Substitutions in an antibody Fv designed against ribosomal protein bS20

A lone methionine, set among mostly aliphatic helical residues, distinguished the site examined on bacterial small ribosomal subunit protein bS20. All structures and outcomes were computed from predicted interfaces, and none was measured.

Target sequence: MAQHKQALKRHRQSLKRNARNQHYTSMLRTYVKRARAAIAENPATAGEVIRKATSIIDRVSAKGVIPARTASRKIGRLMKAHAKALAGS

Starting Fv: VH: EVQLVESGGGLVQPGGSLRLSCAASGFTVSSYVMHWVRQAPGKGLEWVGALLRSDLTNYNSNLKSRFTISRDTSKNTVYLQMNSLRAEDTAVYYCARGNRKLGGLVLAYWGQGTLVTVSS VL: DIQMTQSPSSLSASVGDRVTITCRASESIGIFRSWYQQKPGKAPKLLIYNTDKLHSGVPSRFSGSGSGTDFTLTISSLQPEDFATYYCKQFLYGQSTFGQGTKVEIK

Folding the sequences together gives this model.
């Protein structure tokens, strides 16, 4: 009886963790897509959208959903994309 | 030889307008990101804004509504239009050329500056 | 807005001294950090770009480094021509920001 109850509790906790991770991953993808679209539309005014995206990436990383090195790489790529668009290449 | 020569500075009353020029030689202004940087007397450097190769502009967010950067390619010249001038806009104004790579953010070439004084 | 704080604001040093100037940004950032030298009555001169790259013609006694929100300029052995004001610069989120400057004076 006690082993069965513990197994059910662990299963429920795993489902909650997976749903939370999917939520944060989906949110991260949305904000990165918005930032890249803002860069393509007008790089001179994209700064606030990019700052919001980097804040979300950092928050998702702080929740443990993605590794810190993955967050740094995603932020770095946004910064490089923005700078390239601002040069007008 | 790359050269940048600013002109058009002078004395102007608060609320007035002034257009600065940056005449370039040794390169074509439309091929580089061109910057304006200012320095109040006895103070540090402050970035004003940039004109991108695409003719889009990028401004210091605190100055955007009052300043406009443009160019005239036929004269190889960049302009800074300053409106609604305040005493705090008193500064030497420099133009600078950005590098060709990533962002155009490295300012290796500067003019000698032109002084703008905003005073009653 | 991104804030840039240089320290120290001024320093006195002798020829031959090792000098380190630190710039701290209000946000952790990437690769677009540079250092400029300015003498009275003159336009600024580029020393270091992309945090640690020496601009052409700049003496090897100048070097740059960065970690997190901090980045530094080091002069390994100060020379008479190095007495000047030094500015850091950063680009982030579409904004270029200079530090307030560090005046290096002869002692």
């Amino acid at each position: 009886m006690a082993q069965h109850k513990q197994a059910l509790k662990r299963h429920r906790q795993s489902l909650k963790r997976n749903a939370r991770n999917q939520h944060y991953t989906s949110m991260l993808r949305t904000y990165v897509k918005r930032a890249r679209a803002a860069i393509a539309e007008n790089p001179a005014t994209a700064g606030e959208v990019i700052r919001k995206a980097t804040s979300i990436i950092d928050r998702v990383s702080a929740k443990g959903v993605i590794p810190a090195r993955t967050a740094s790489r995603k932020i770095g790529r946004l910064m490089k994309a923005h700078a390239k668009a601002l040069a007008g290449s | 030889e790359v050269q940048l020569v600013e002109s058009g500075g002078g004395l102007v009353q608060p609320g007035g307008s002034l257009r600065l020029s940056c005449a370039a030689s040794g390169f074509t202004v439309s091929s580089y990101v061109m910057h304006w940087v200012r320095q109040a007397p006895g103070k540090g450097l402050e970035w004003v804004g940039a004109l991108l190769r695409s003719d889009l502009t990028n401004y210091n967010s605190n100055l955007k509504s009052r300043f406009t950067i443009s160019r005239d390619t036929s004269k190889n010249t960049v302009y800074l239009q300053m409106n609604s001038l305040r005493a705090e806009d008193t500064a030497v104004y420099y133009c600078a050329r950005g590098n060709r790579k990533l962002g155009g953010l490295v300012l290796a070439y500067w003019g000698q500056g032109t002084l703008v004084t905003v005073s009653s | 807005d991104i804030q840039m704080t240089q320290s120290p604001s001024s320093l006195s040093a002798s020829v031959g001294d090792r000098v380190t100037i630190t710039c701290r940004a209000s946000e952790s950032i990437g690769i677009f950090r540079s250092w400029y030298q300015q003498k009275p009555g003159k336009a600024p001169k580029l020393l270091i770009y992309n945090t640690d790259k020496l601009h052409s013609g700049v003496p090897s006694r100048f070097s740059g480094s960065g970690s997190g929100t901090d980045f530094t300029l080091t002069i390994s052995s100060l020379q008479p021509e190095d007495f000047a004001t030094y500015y850091c610069k950063q680009f982030l989120y579409g904004q270029s920001t200079f530090g307030q400057g560090t005046k290096v004076e002869i002692k």

Binder residues carry the prefix H: (heavy chain) or L: (light chain), and target residues have none. Numbering is sequential along each chain. Each step was built on and compared with the best design so far, called the reference.

In step 1, L:F32Y and L:L92T together increased predicted affinity and were retained. The starting Fv could not be placed reliably on the target, whereas the variant set L:Y32 against A83 and L:T92 against M79. Both substitutions added a hydroxyl while preserving some nonpolar surface, but their contributions were not separated.

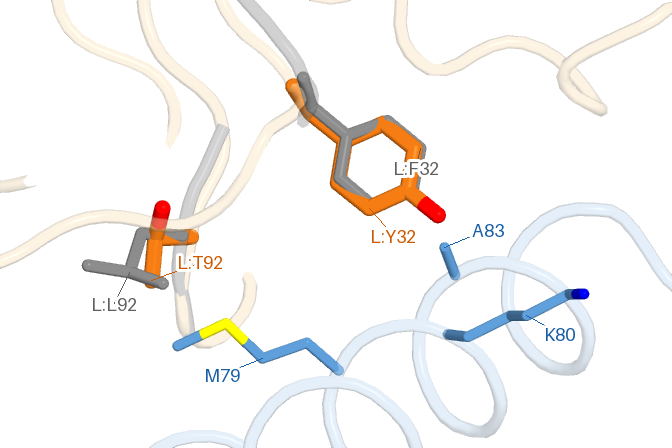
L:F32Y and L:L92T near M79, K80 and A83, with old side chains gray, new ones orange and target residues blue. These views use one predicted model apiece and draw its polar contacts as dashes; the text counts only contacts that most of the models share.

In step 2, H:R100Y produced weaker predicted binding and was discarded. This CDR-H3 arginine had no persistent target contact, yet the tyrosine variant lacked a dependable pose. The contacts did not explain the loss.

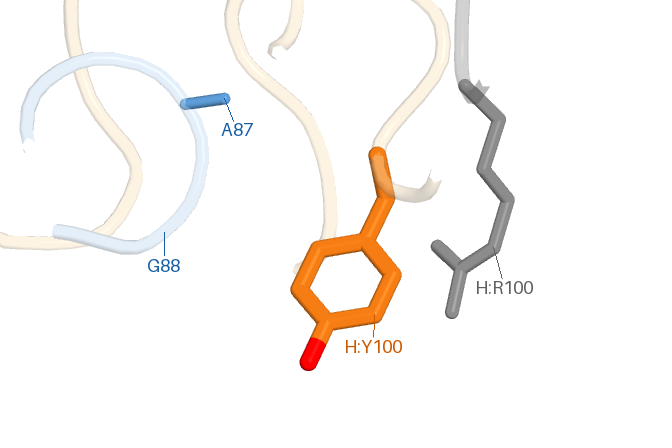
H:R100Y with target residues A87 and G88.

In step 3, H:L52W with L:G30Y likely beat the reference on predicted binding, and both were carried forward. L:G30 had only grazed M79, whereas the tyrosine lay against I75 and M79, plausibly covering hydrophobic surface beyond the reach of glycine. H:W52 kept the leucine's contact with L86. Elsewhere, H:R53 gained packing against A87, and L:Y32 against M79. Neither substitution could be credited alone.

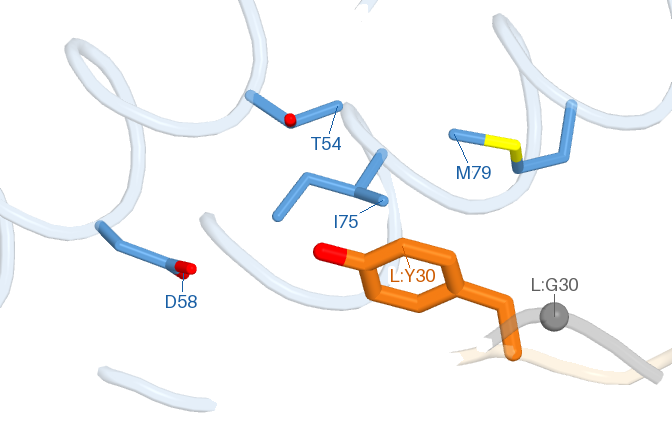
L:G30Y with target residues T54, D58, I75 and M79.

With H:R100Y and H:L102W in step 4, the binder was predicted to rank above the reference, which it replaced. Neither new ring engaged the target steadily, and the marginal contact of H:L102 with A83 disappeared. However, H:N58 gained a hydrogen bond to the A44 backbone, suggesting an indirect effect. H:R100Y, unfavorable alone in step 2, was thus accommodated with a partner substitution in a different background.

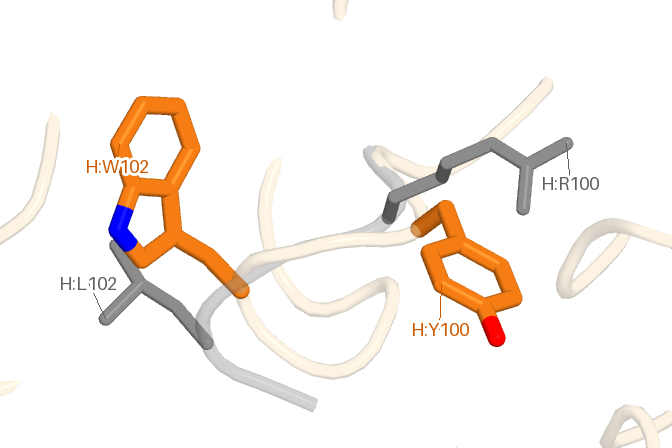
H:L102W and H:R100Y, with no target residue close enough to draw.

The H:N58L variant of step 5 was modelled as a weaker binder than the reference and was dropped. Leucine retained packing against A44 and reached L86, while H:W52 gained contact with A87, but the hydrogen bond to the A44 backbone was lost. The asparagine amide was apparently worth more than the added nonpolar contact.

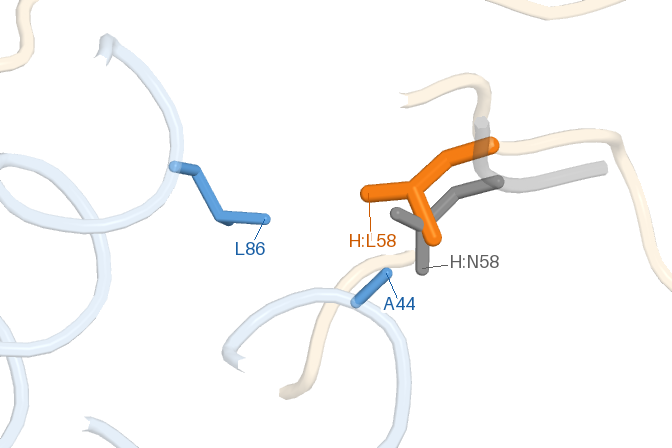
H:N58L with target residues A44 and L86.

In step 6, L:Y93W greatly decreased predicted affinity and was rejected. The CDR-L3 tyrosine had nestled against G47, I50, R51 and M79 while hydrogen bonding to T54. With tryptophan, no reliable pose emerged. The indole lacked the hydroxyl and may also have been too broad for this helical surface.

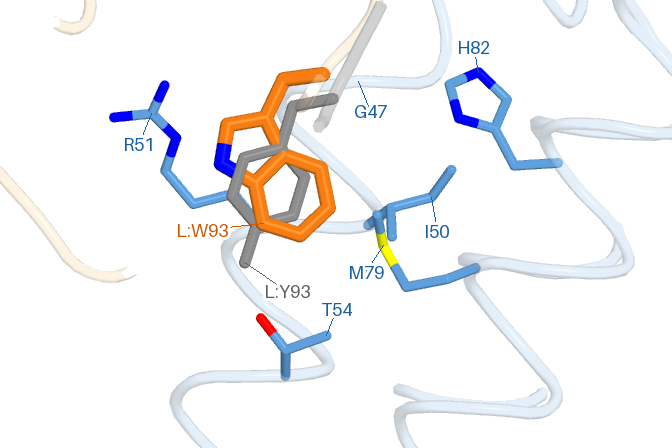
L:Y93W with target residues G47, I50, R51, T54, M79 and H82.

In step 7, L:Y93R produced far weaker computed binding, so tyrosine stayed. The variant could not be positioned with confidence. Arginine offered no aromatic ring for I50 and M79, was probably a poor stand-in for the hydroxyl at T54, and would have brought positive charge near R51.

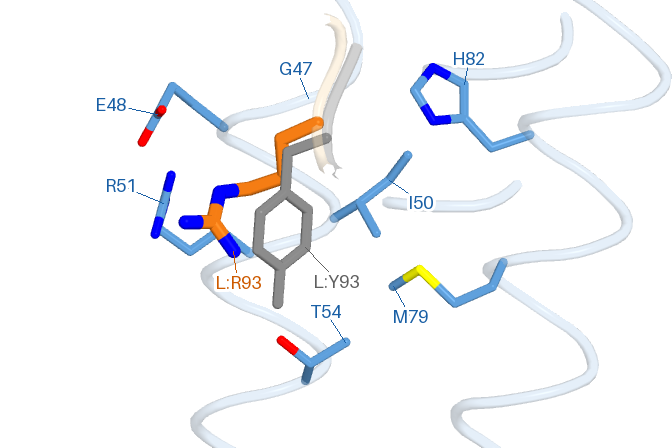
L:Y93R laid onto the earlier design's pose, with target residues including I50, R51, T54 and M79.

In step 8, H:W52F with L:Y30L lost heavily to the reference on predicted binding and was set aside. The original rings had rested on L86 and on I75 and M79, respectively, and their smaller replacements left the pose uncertain. Reduced hydrophobic coverage was a possible cause, although an earlier design had held a pose with leucine and glycine at these positions, so size alone was an incomplete explanation.

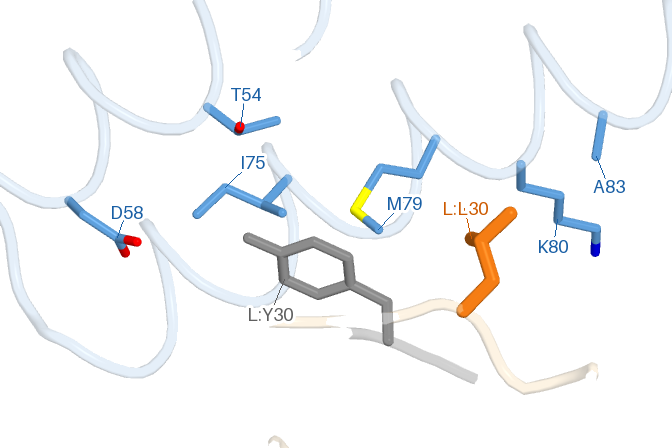
L:Y30L with target residues including T54, D58, I75 and M79.

With L:Y93F in step 9, the binder was predicted to rank far below the reference and was not kept. Phenylalanine preserved the packing against G47, I50, R51 and M79 but could not hydrogen bond to T54, and H:N58 also lost its packing against A44. Because only the hydroxyl had been removed, the T54 bond was the likeliest reason that tyrosine outperformed phenylalanine, tryptophan and arginine.

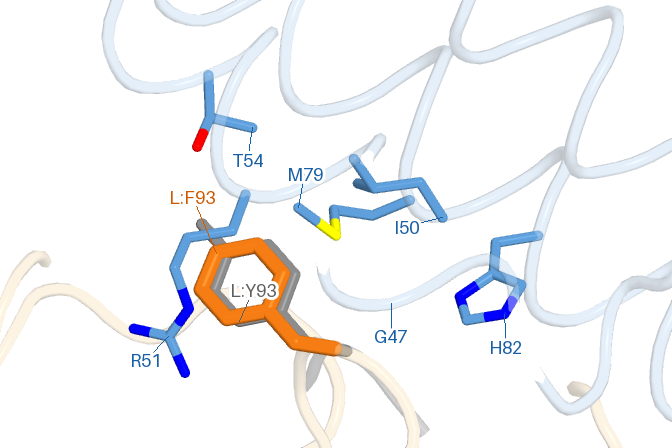
L:Y93F with target residues G47, I50, R51, T54, M79 and H82.

The H:L56G variant of step 10 was the stronger predicted binder and became the reference. Leucine had pressed against P43 and A44, whereas glycine merely brushed A44. Contacts alone did not account for the gain, but removing the side chain may have eased crowding or allowed CDR-H2 a more favorable backbone conformation.

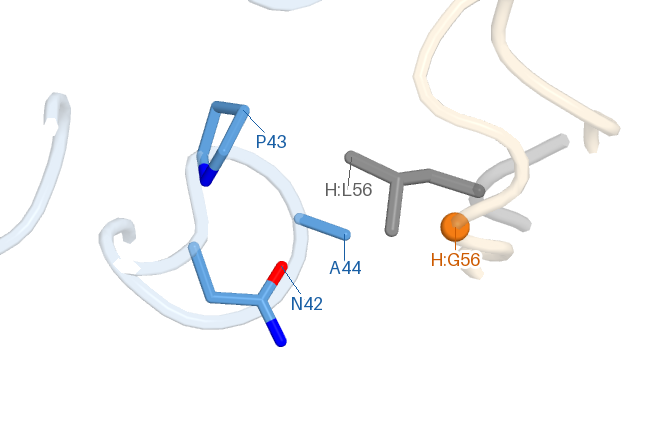
H:L56G with target residues N42, P43 and A44.

In step 11, H:V33S and H:N99V together decreased modelled affinity and were discarded. Serine barely reached A87, against which H:V33 had packed, and neither residue at H:99 contacted the target steadily. New packing of H:Y100 against A83, K84 and A87 did not compensate. A small polar side chain may have suited the A87 methyl group poorly, although an effect of H:N99V could not be excluded.

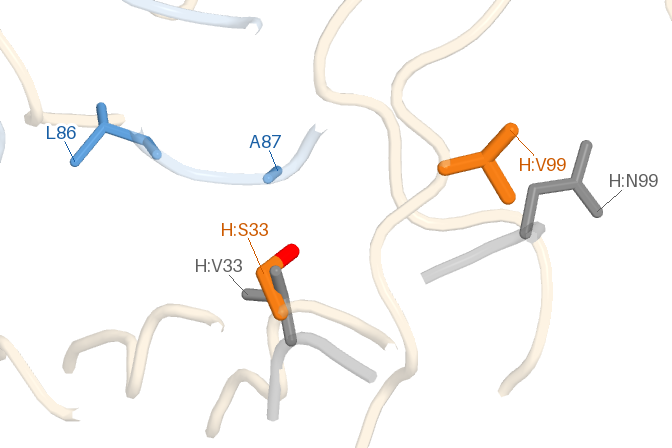
H:V33S and H:N99V with target residues L86 and A87.

In step 12, H:R53N with H:S54L produced much weaker predicted binding and was rejected. H:R53 had packed against A87 and formed hydrogen bonds to the G88 backbone and, through its own backbone, to that of L86. H:S54 had skimmed P43, A85 and L86. The variant had no trustworthy pose, perhaps because asparagine was too short to secure the helix end, or leucine too bulky beside it.

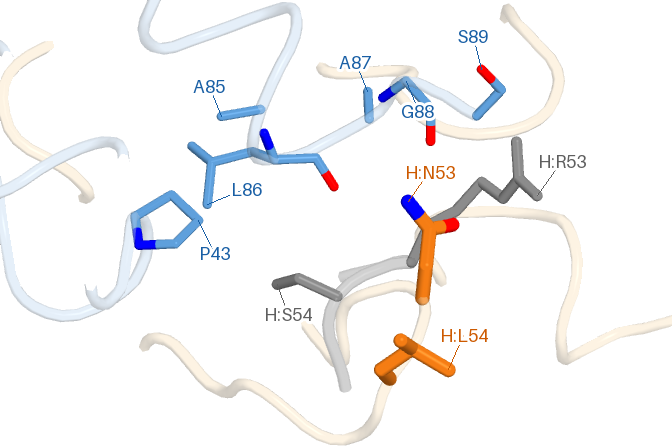
H:R53N and H:S54L laid onto the earlier design's pose, with target residues P43 and A85 through S89.

In step 13, H:L105I likely tied with the reference on predicted binding and was not adopted. The branched isomer gave up the leucine's contact with A83. Meanwhile, H:R53 gained a hydrogen bond to the A87 backbone and L:I31 met G76 and K80, which may have offset the loss.

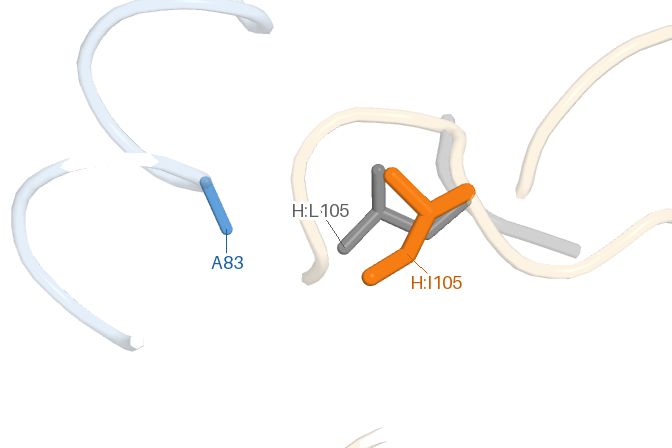
H:L105I with target residue A83.

With H:L105I and L:S96A in step 14, the binder was predicted to rank alongside the reference, which stood. The A83 contact was again lost and the bond from H:R53 to A87 gained. Neither serine nor alanine at L:96 made lasting target contact, consistent with a dispensable hydroxyl.

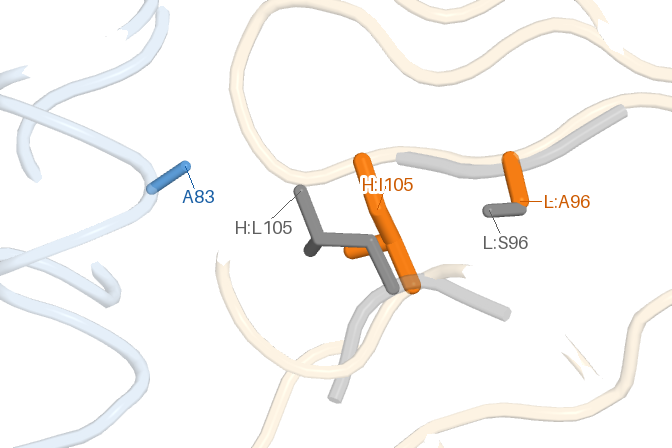
H:L105I and L:S96A with target residue A83.

The H:W102D variant of step 15 was computed to bind about as well as the reference and was not carried forward. Tryptophan had lightly touched A87 and G88, and aspartate made no stable contact. H:L105 lost its packing against A83, while H:R53 bonded to the A87 backbone. Tolerance of such different chemistry suggested that H:102 was peripheral.

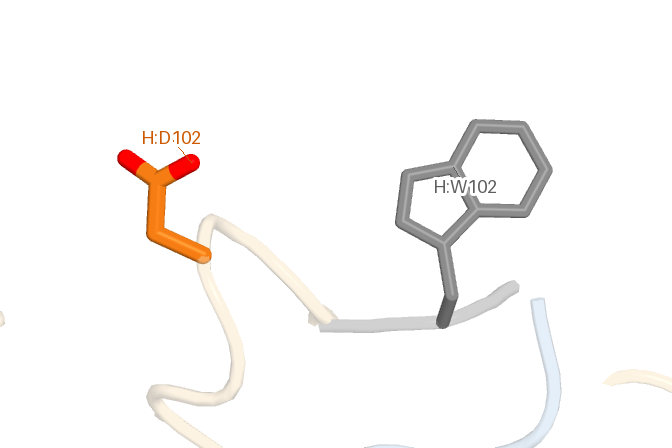
H:W102D with the old binder laid onto the new pose and no target residue close enough to draw.

The best design overall was that of step 10, carrying H:L52W, H:L56G, H:R100Y, H:L102W, L:G30Y, L:F32Y and L:L92T. It had a confidently modelled interface and ranked far above the start in predicted binding.

Final Fv: VH: EVQLVESGGGLVQPGGSLRLSCAASGFTVSSYVMHWVRQAPGKGLEWVGALWRSDGTNYNSNLKSRFTISRDTSKNTVYLQMNSLRAEDTAVYYCARGNYKWGGLVLAYWGQGTLVTVSS VL: DIQMTQSPSSLSASVGDRVTITCRASESIYIYRSWYQQKPGKAPKLLIYNTDKLHSGVPSRFSGSGSGTDFTLTISSLQPEDFATYYCKQFTYGQSTFGQGTKVEIK

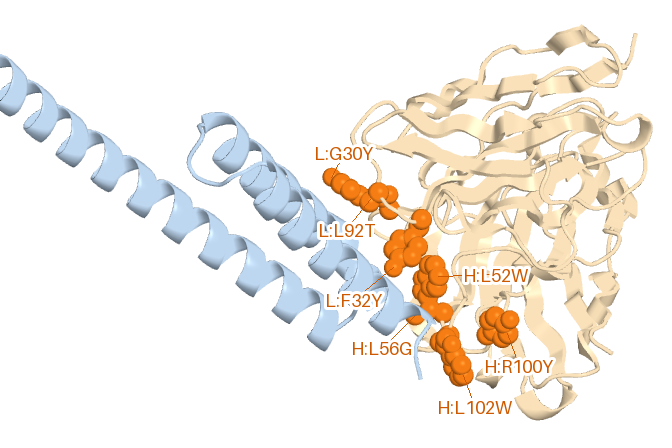
The final complex, with the target pale blue, the binder pale orange and side chains that differ from the start as orange spheres.

The predictions favored a binder that covered the target's hydrophobic helical surface and anchored itself with specific hydrogen bonds. In the light chain, this meant tyrosine at L:93, with its ring against G47, I50, R51 and M79 and its hydroxyl at T54. L:Y30, L:Y32 and L:T92 gathered around M79, the tyrosines extending to I75 and A83, while L:E27 formed a salt bridge with R51. The aromatic L:F91 and H:W52 covered L86, and the small nonpolar H:V33 met A87. The target backbone was held by an amide at H:58 and an arginine at H:53, and glycine was preferred to leucine at H:56. H:102, H:105 and L:96 tolerated the substitutions tried. The predictions disfavored replacing L:Y93, trading the H:N58 hydrogen bond for hydrophobic contact, shrinking H:W52 and L:Y30 together, and the paired substitutions that removed H:V33 or H:R53.